The surface of HlyU covered by the binder, a nanobody, is built mainly from one face of a helix, with a strand and nearby loops at its edges. HlyU is a bacterial transcriptional activator. The structures and the binding outcomes described here were all computed; plausible as they may be, none was measured.

Target sequence, HlyU: MIGRLLGRIFGPRGPRTVVGEEVVYGRYRITPTPFEQEGRWITAGVIVLETEEGRREHRFVRADSHLTAEDALEFSVIKAKQIIDQMGEHLFDLPS

Starting nanobody sequence: EVQLQESGGGLVQAGGSLRLSCAASGSTFGLSAMGWYRQAPGKQREVVAVITAGGTTFYVDSVKGRFTISRDNAKNTVYLQMNSLKPEDTAVYYCNVDLGRRGGDDEWGKGTLVTVSS

Here is the predicted structure of the unmutated complex.
Amino acid sequence: MIGRLLGRIFGPRGPRTVVGEEVVYGRYRITPTPFEQEGRWITAGVIVLETEEGRREHRFVRADSHLTAEDALEFSVIKAKQIIDQMGEHLFDLPS
Amino acid sequence: EVQLQESGGGLVQAGGSLRLSCAASGSTFGLSAMGWYRQAPGKQREVVAVITAGGTTFYVDSVKGRFTISRDNAKNTVYLQMNSLKPEDTAVYYCNVDLGRRGGDDEWGKGTLVTVSS
Repeated sequence: MIGRLLGRIFGPRGPRTVVGEEVVYGRYRITPTPFEQEGRWITAGVIVLETEEGRREHRFVRADSHLTAEDALEFSVIKAKQIIDQMGEHLFDLPS
Repeated sequence: EVQLQESGGGLVQAGGSLRLSCAASGSTFGLSAMGWYRQAPGKQREVVAVITAGGTTFYVDSVKGRFTISRDNAKNTVYLQMNSLKPEDTAVYYCNVDLGRRGGDDEWGKGTLVTVSS
């Protein structure tokens, strides 16, 4: 649906970010958001859970870098799934 | 404390195969993603393959179709079957466990050298 690439221009020194398609994983929604740094793509994403008390959101960044945006998009989803599997709802207590 | 021990590296001719193993000891790993990274001389460490606790896999594009990751949770062991090896696969291969608490909280093995000769 909305898989449009969001190439953000953050001015001369800002990173470019690619926003991938949302992935539904159990009760969670994952949006991979890798960003370019020094010619490589850094693993990053957003995990969302809708609860009776409102929307919970966790943004993560990992040290892993990739030569292509496509690998980074795929890997960011894998890391989000890993966080969800390991932490469950406690993932929203993690620091970014 | 988590400790990771890789094995299976060595020298192999191009077109050959190797199987890497990594046994984890210490804490429970049933919910951790496990995987393999590699570092060639003069290059940054890169992810090769990862398998989640639920069995979802990732492969870097350069190894798709040639490498297969698997895990045996009863043995806390992850494997990398490497087929159709190429000289550009030459690197030190590191086992990795993502502990999941926050970024940068991974455990790493000491590495096993894979050398692919032409």

Residues are numbered sequentially along each chain, so nanobody positions do not follow an antibody numbering scheme.

On the target, F75 and I78 formed a greasy patch on the helix, flanked by the acids D71 and E74 and followed by K79 and Q82. The loop residues R62 and D64 and the strand residue R40 lay around it. In the starting nanobody, V47, V50, T56 and F58 covered the greasy patch, and F58 also reached D71 and E74. A33 lay against Q82. D98, in the third binding loop (CDR3), formed salt bridges with R62 and K79, while its backbone hydrogen-bonded to Q82. At the edges, K64 paired with E74, Y37 hydrogen-bonded to D64, and Q44 did the same with R40.

## Design 1: A33L + T56R

This design joined A33L in CDR1 to T56R in CDR2. Predicted binding was far weaker than that of the parent sequence, which was retained. In the parent, A33 rested on target Q82 and T56 on target I78. The model gave no trustworthy placement for either new side chain. A long, charged arginine probably suited greasy I78 less well than a small threonine, but the pair left the two effects entangled.

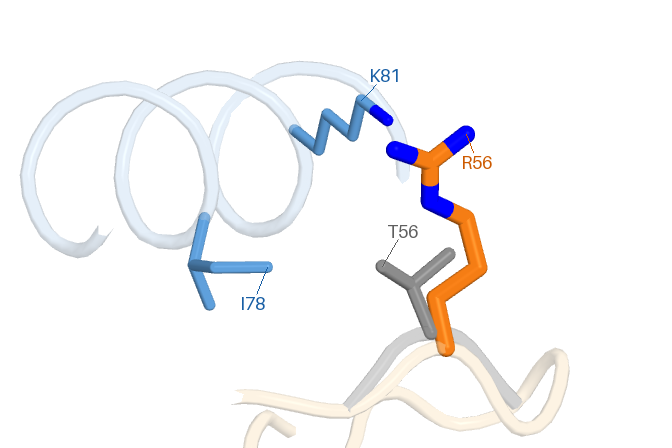
T56R drawn on the parent's pose, with the old side chain in gray, the new one in orange and target residues I78 and K81 in blue. In every panel, a dashed line is a polar contact in that particular model; the description keeps to bonds found in a majority of the models.

## Design 2: L31I + G103P

Here L31I in CDR1 was combined with G103P in CDR3. Predicted affinity was essentially unchanged, and the parent sequence stayed in place. L31 had only grazed target D85 and Q86; I31 settled against Q86, and its backbone hydrogen-bonded to the same residue. G103 had lightly touched V61 and R62, whereas P103 packed against R62. The extra contacts brought no predicted gain, perhaps because they lay at the rim of the interface.

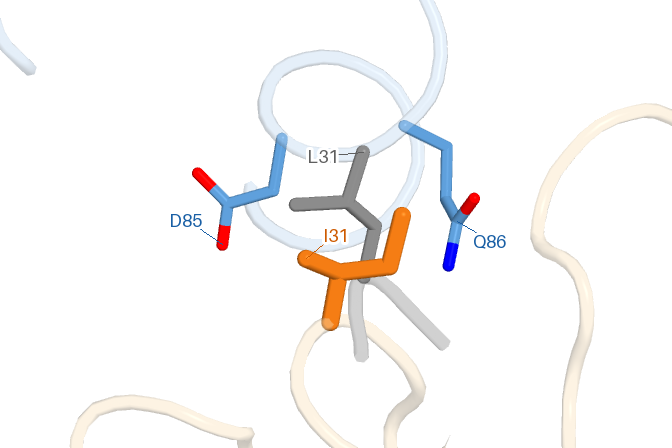
L31I in CDR1, shown with target residues D85 and Q86.

## Design 3: A33M + D98N

A33M and D98N changed two neighbors of target Q82 at once. The result was a poorer predicted binder, so neither substitution was carried forward. M33 still packed on Q82, as A33 had. N98 kept a hydrogen bond and packing to Q82 but lost the salt bridges that D98 had made with R62 and K79. Elsewhere, V47 came away from F75 and F58 from I78. Loss of the negative charge is a likely contributor, although A33M was not tested separately.

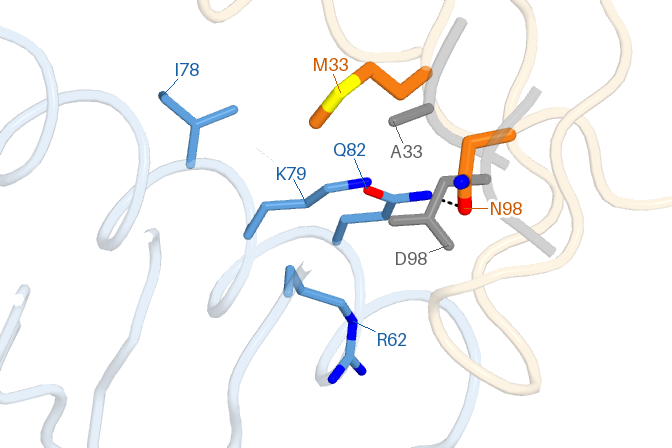
D98N and A33M, shown with target residues R62, I78, K79 and Q82.

## Design 4: A33L + L99R

The substitutions were A33L, again in CDR1, and L99R in CDR3. Predicted binding was weaker, and the parent sequence was kept. L33 reached further than A33, packing on I78, K79 and Q82, with a backbone hydrogen bond to Q82. L99 had merely brushed Q86; R99 brushed Q82 and Q86 without forming a firm contact. The richer contacts at position 33 do not explain the decline. A positive charge brought in near K79 may have been unfavorable, but this remains a guess.

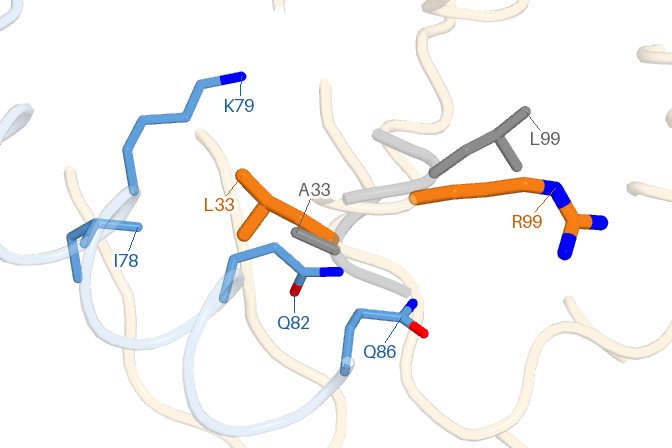
A33L and L99R, shown with target residues I78, K79, Q82 and Q86.

## Design 5: D98I

A single substitution, D98I, replaced the CDR3 acid with a greasy side chain. Predicted affinity decreased greatly, and D98 was retained. In the parent sequence, this aspartate bridged R62 and K79, packed on Q82 and hydrogen-bonded to it through its backbone. With I98, the model could not settle on a reliable arrangement. Isoleucine carries no charge to pair with the two basic target residues, which probably accounts for much of the loss.

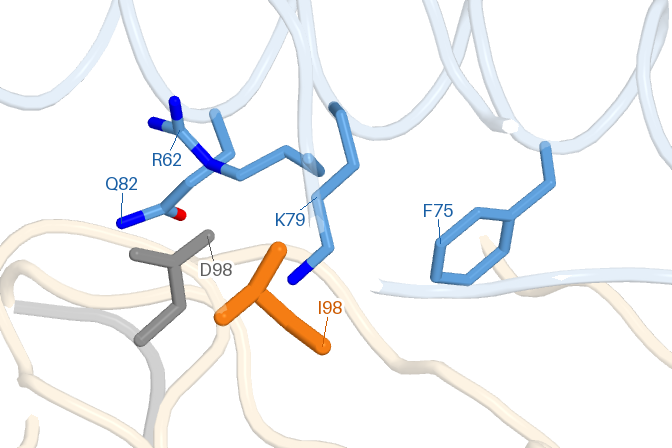
D98I drawn on the parent's pose, with target residues R62, F75, K79 and Q82.

## Design 6: G103A

Only G103A, in CDR3, was introduced. It left predicted binding about level with the parent sequence, which remained the reference. Glycine had touched V61 and R62 only lightly, and alanine did the same. One added methyl group was probably too small a change to matter at this spot.

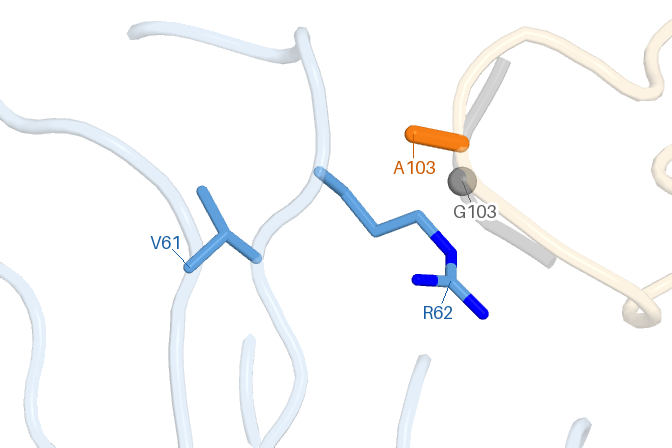
G103A in CDR3, shown with target residues V61 and R62.

## Design 7: L31I + F58I

L31I returned, this time with F58I in CDR2. This was a far poorer predicted binder, and the parent sequence stood. F58 had spread across D71, E74, F75 and I78, while L31 had made only slight contact with D85 and Q86. Neither replacement was placed with confidence. Since L31I had been tolerated alongside G103P, suspicion falls on F58I: isoleucine lacks the broad aromatic ring that covered the greasy patch.

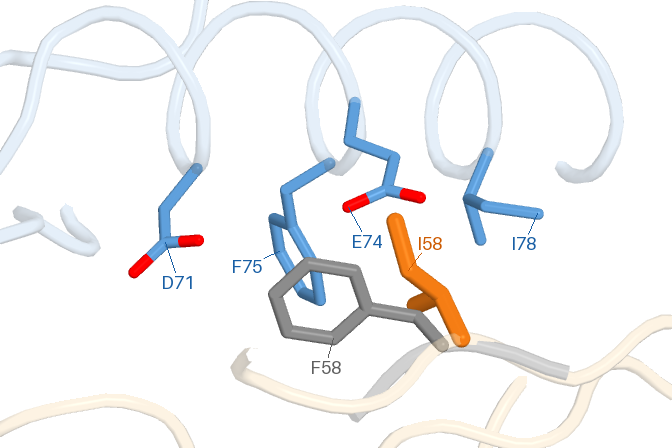
F58I in CDR2, shown with target residues D71, E74, F75 and I78.

## Design 8: A33N

A33N put a polar side chain into CDR1 where a small nonpolar one had been. Predicted binding became much weaker, and A33 was kept. Alanine had packed against target Q82; for asparagine, no dependable contacts could be read from the model. The added polarity may have been costly in this packed spot, though without a trusted pose the cause stays open.

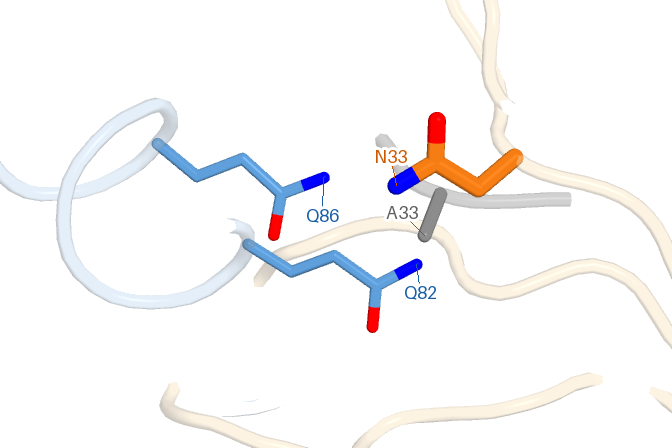
A33N in CDR1, shown with target residues Q82 and Q86.

## Design 9: V50K + L99I

V50K in CDR2 was paired with L99I in CDR3. Predicted affinity decreased, leaving the parent sequence unchanged. V50 had packed on F75. K50 packed on both F75 and I78 and hydrogen-bonded to Q82, but it also brought its positive charge close to K79. I99 still only skimmed Q86, and D98 gained a backbone hydrogen bond to Q86. Repulsion between the two lysines may have outweighed the new contacts, though L99I could have contributed.

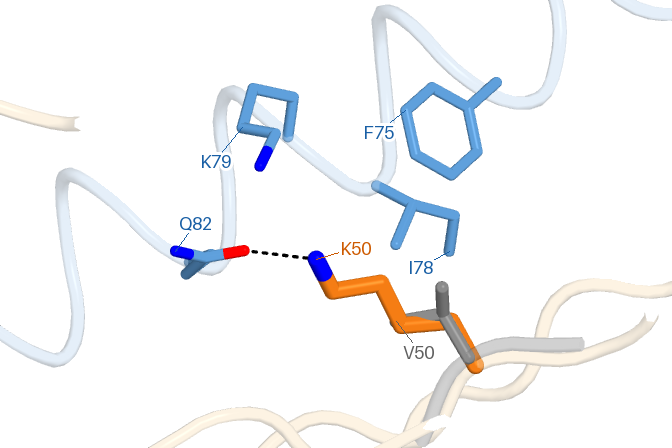
V50K in CDR2, shown with target residues F75, I78, K79 and Q82.

## Design 10: G30S + A33L

Both substitutions, G30S and A33L, lay in CDR1. The design was predicted to bind about as well as the parent sequence, and neither change was adopted. Residue 30 made no steady contact with the target as glycine or as serine. L33 again covered I78, K79 and Q82, but D98 no longer packed on Q82. Gain and loss may have cancelled. Leucine at position 33 was therefore not ruinous in itself, at least beside S30.

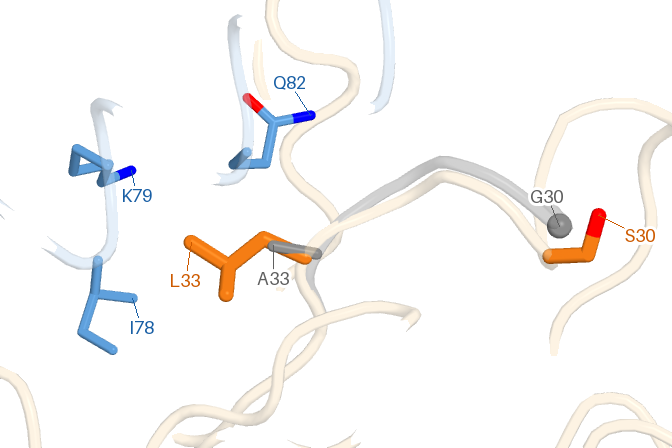
A33L and G30S, shown with target residues I78, K79 and Q82.

## Design 11: V50I + R102K

This design combined V50I in CDR2 with R102K in CDR3. Its predicted binding was far weaker, and the parent sequence was retained. I50 packed on F75 just as V50 had. R102 had lightly touched R62 and P95, while K102 packed on P95. Both substitutions were conservative in character, and the contacts do not explain so large a drop.

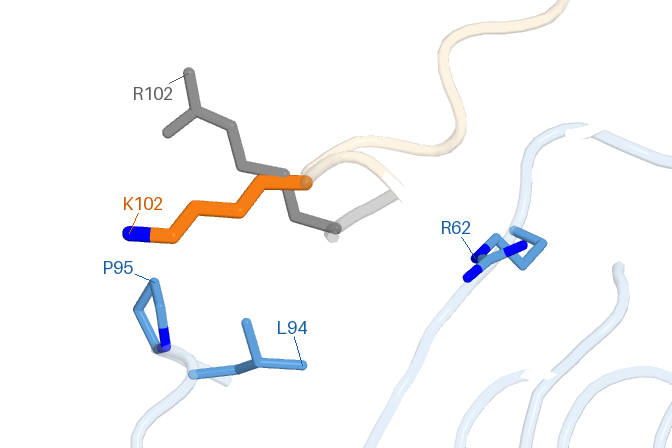
R102K in CDR3, shown with target residues R62, L94 and P95.

## Design 12: L99H

L99H was the sole substitution, in CDR3 beside D98. This was a better predicted binder, and H99 became part of the parent sequence for the designs that followed. L99 had scarcely met the target, touching Q86 in passing. With histidine there, the backbone of residue 99 hydrogen-bonded to Q82. That new bond, rather than any contact from the histidine ring, is the likeliest source of the gain.

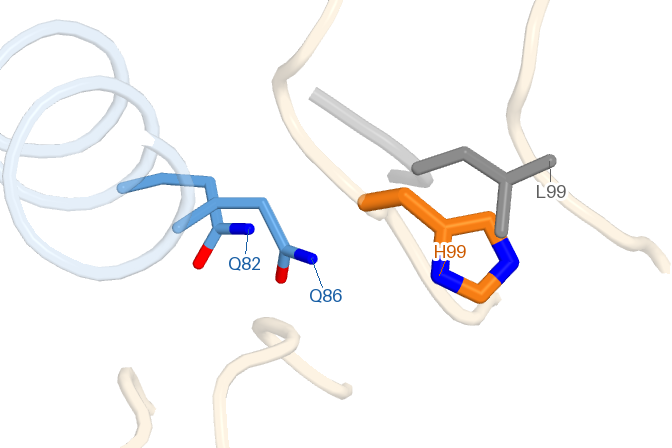
L99H in CDR3, shown with target residues Q82 and Q86.

## Design 13: F58I + R102E

With H99 in place, F58I was tried again, now with R102E in CDR3. Predicted affinity fell sharply, and the parent sequence was kept. F58 still covered D71, E74, F75 and I78, and R102 lightly touched R62. Neither new side chain had a reliable position. Loss of the aromatic ring is again a reasonable suspect, but F58I had yet to be seen alone.

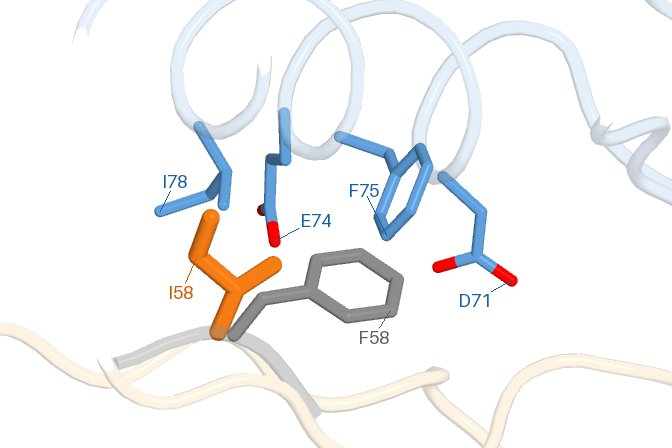
F58I drawn on the parent's pose, with target residues D71, E74, F75 and I78.

## Design 14: G103P + D106E

G103P reappeared in CDR3, accompanied by D106E further along the same loop. Predicted binding was stronger, so P103 and E106 both joined H99 in the parent sequence. P103 packed on R62, which G103 had only grazed. Residue 106 had no steady target contact before or after. The firmer packing on R62 may have helped, yet the same proline had brought no gain beside I31 in the earlier background, and the contribution of E106 is unresolved.

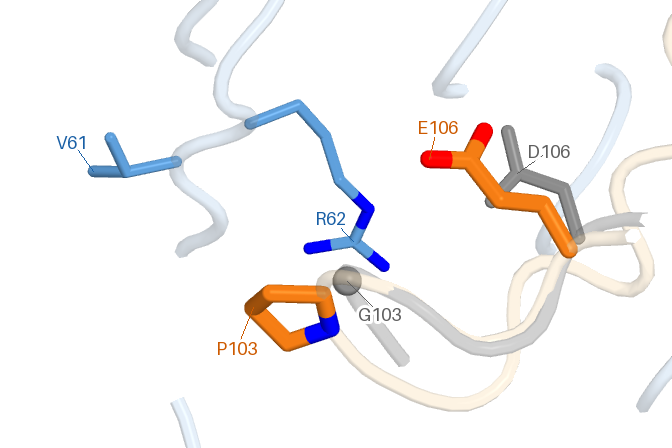
G103P and D106E, shown with target residues V61 and R62.

## Design 15: S32Q + P103V

S32Q in CDR1 and P103V in CDR3 were introduced together. They made a poorer predicted binder, and S32 and P103 were retained. V103 still packed on R62, as proline had. S32 had hydrogen-bonded to Q86, whereas the longer Q32 only brushed it. The lost hydrogen bond is the clearest candidate for the decline, although P103V cannot be excluded.

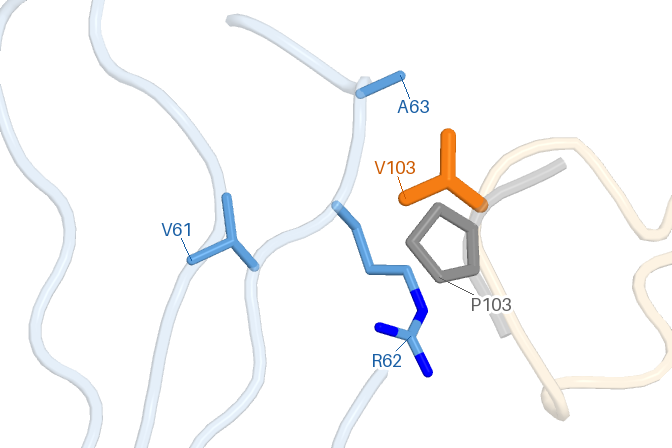
P103V in CDR3, shown with target residues V61, R62 and A63.

## Design 16: Y59N + H99Q

Y59N in CDR2 accompanied H99Q in CDR3. Predicted binding was weaker, and the parent sequence held. Y59 had skimmed D71 and E74; the smaller N59 touched only D71. Q99 lost the backbone hydrogen bond to Q82 that had come with H99, leaving faint contact with Q82 and Q86, and L31 no longer packed on Q86. Loss of the backbone bond probably mattered, with an unknown share due to Y59N.

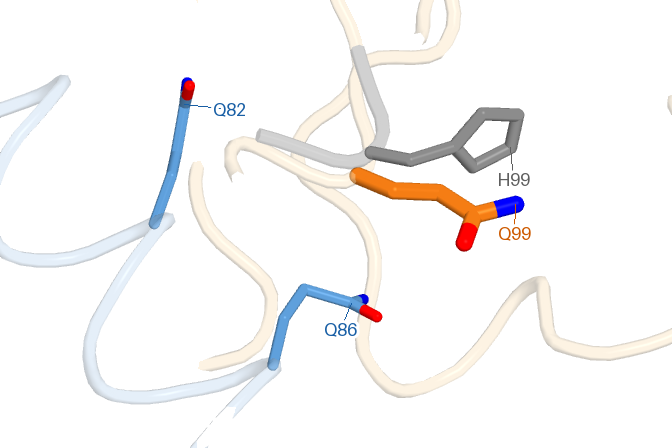
H99Q in CDR3, shown with target residues Q82 and Q86.

## Design 17: T56R

T56R was tested alone in CDR2. Predicted affinity decreased greatly, and T56 was kept. Threonine had packed on I78 and K81. Arginine packed on Y25 and K81 instead, setting its positive charge near that of the lysine, while Q44 gained packing on R40. Like-charge repulsion beside K81 is a likely reason. The result also makes T56R a strong suspect in its earlier pairing with A33L.

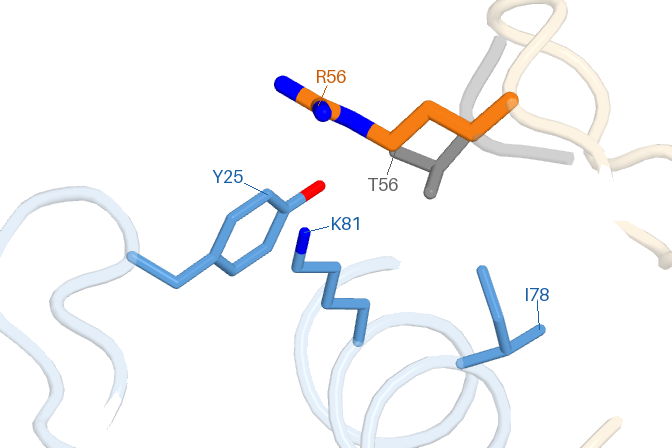
T56R in CDR2, shown with target residues Y25, I78 and K81.

## What this surface asks of a binder

The best design overall was the parent sequence reached with L99H, G103P and D106E. It was predicted to bind far better than the starting nanobody.

Final nanobody sequence: EVQLQESGGGLVQAGGSLRLSCAASGSTFGLSAMGWYRQAPGKQREVVAVITAGGTTFYVDSVKGRFTISRDNAKNTVYLQMNSLKPEDTAVYYCNVDHGRRPGDEEWGKGTLVTVSS

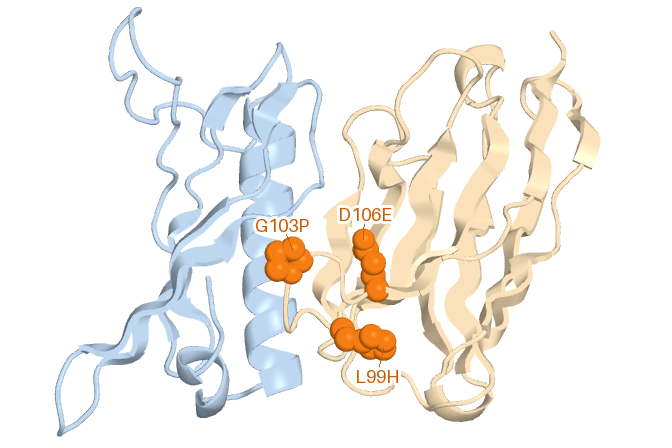
The final complex, with HlyU in pale blue, the nanobody in pale orange and the side chains that differ from the start as orange spheres.

The predictions favor an acid at binder position 98, facing target K79 and R62: isoleucine was strongly disfavored, and asparagine did worse alongside A33M. They also favor a broad aromatic at 58 over F75 and I78, although F58I was only ever tested in pairs. Position 56 calls for a small, uncharged side chain, since arginine lay too near K81. At 50, valine is the safe choice; lysine and isoleucine both appeared in weaker pairs, so their own effects are uncertain.

Position 33 favors a small nonpolar residue. Leucine was tolerated in one pairing, while asparagine was strongly disfavored. At 99, histidine did best, apparently through the backbone bond to Q82 that accompanied it. Serine at 32 offers a hydrogen bond to Q86. Proline at 103 packs on R62, but its benefit was seen only together with D106E. K64, Y37 and Q44, which meet E74, D64 and R40, were never varied and are best left alone. Above all, the predictions advise against adding positive charge near K79 and K81, or giving up the aromatic cover over the greasy patch.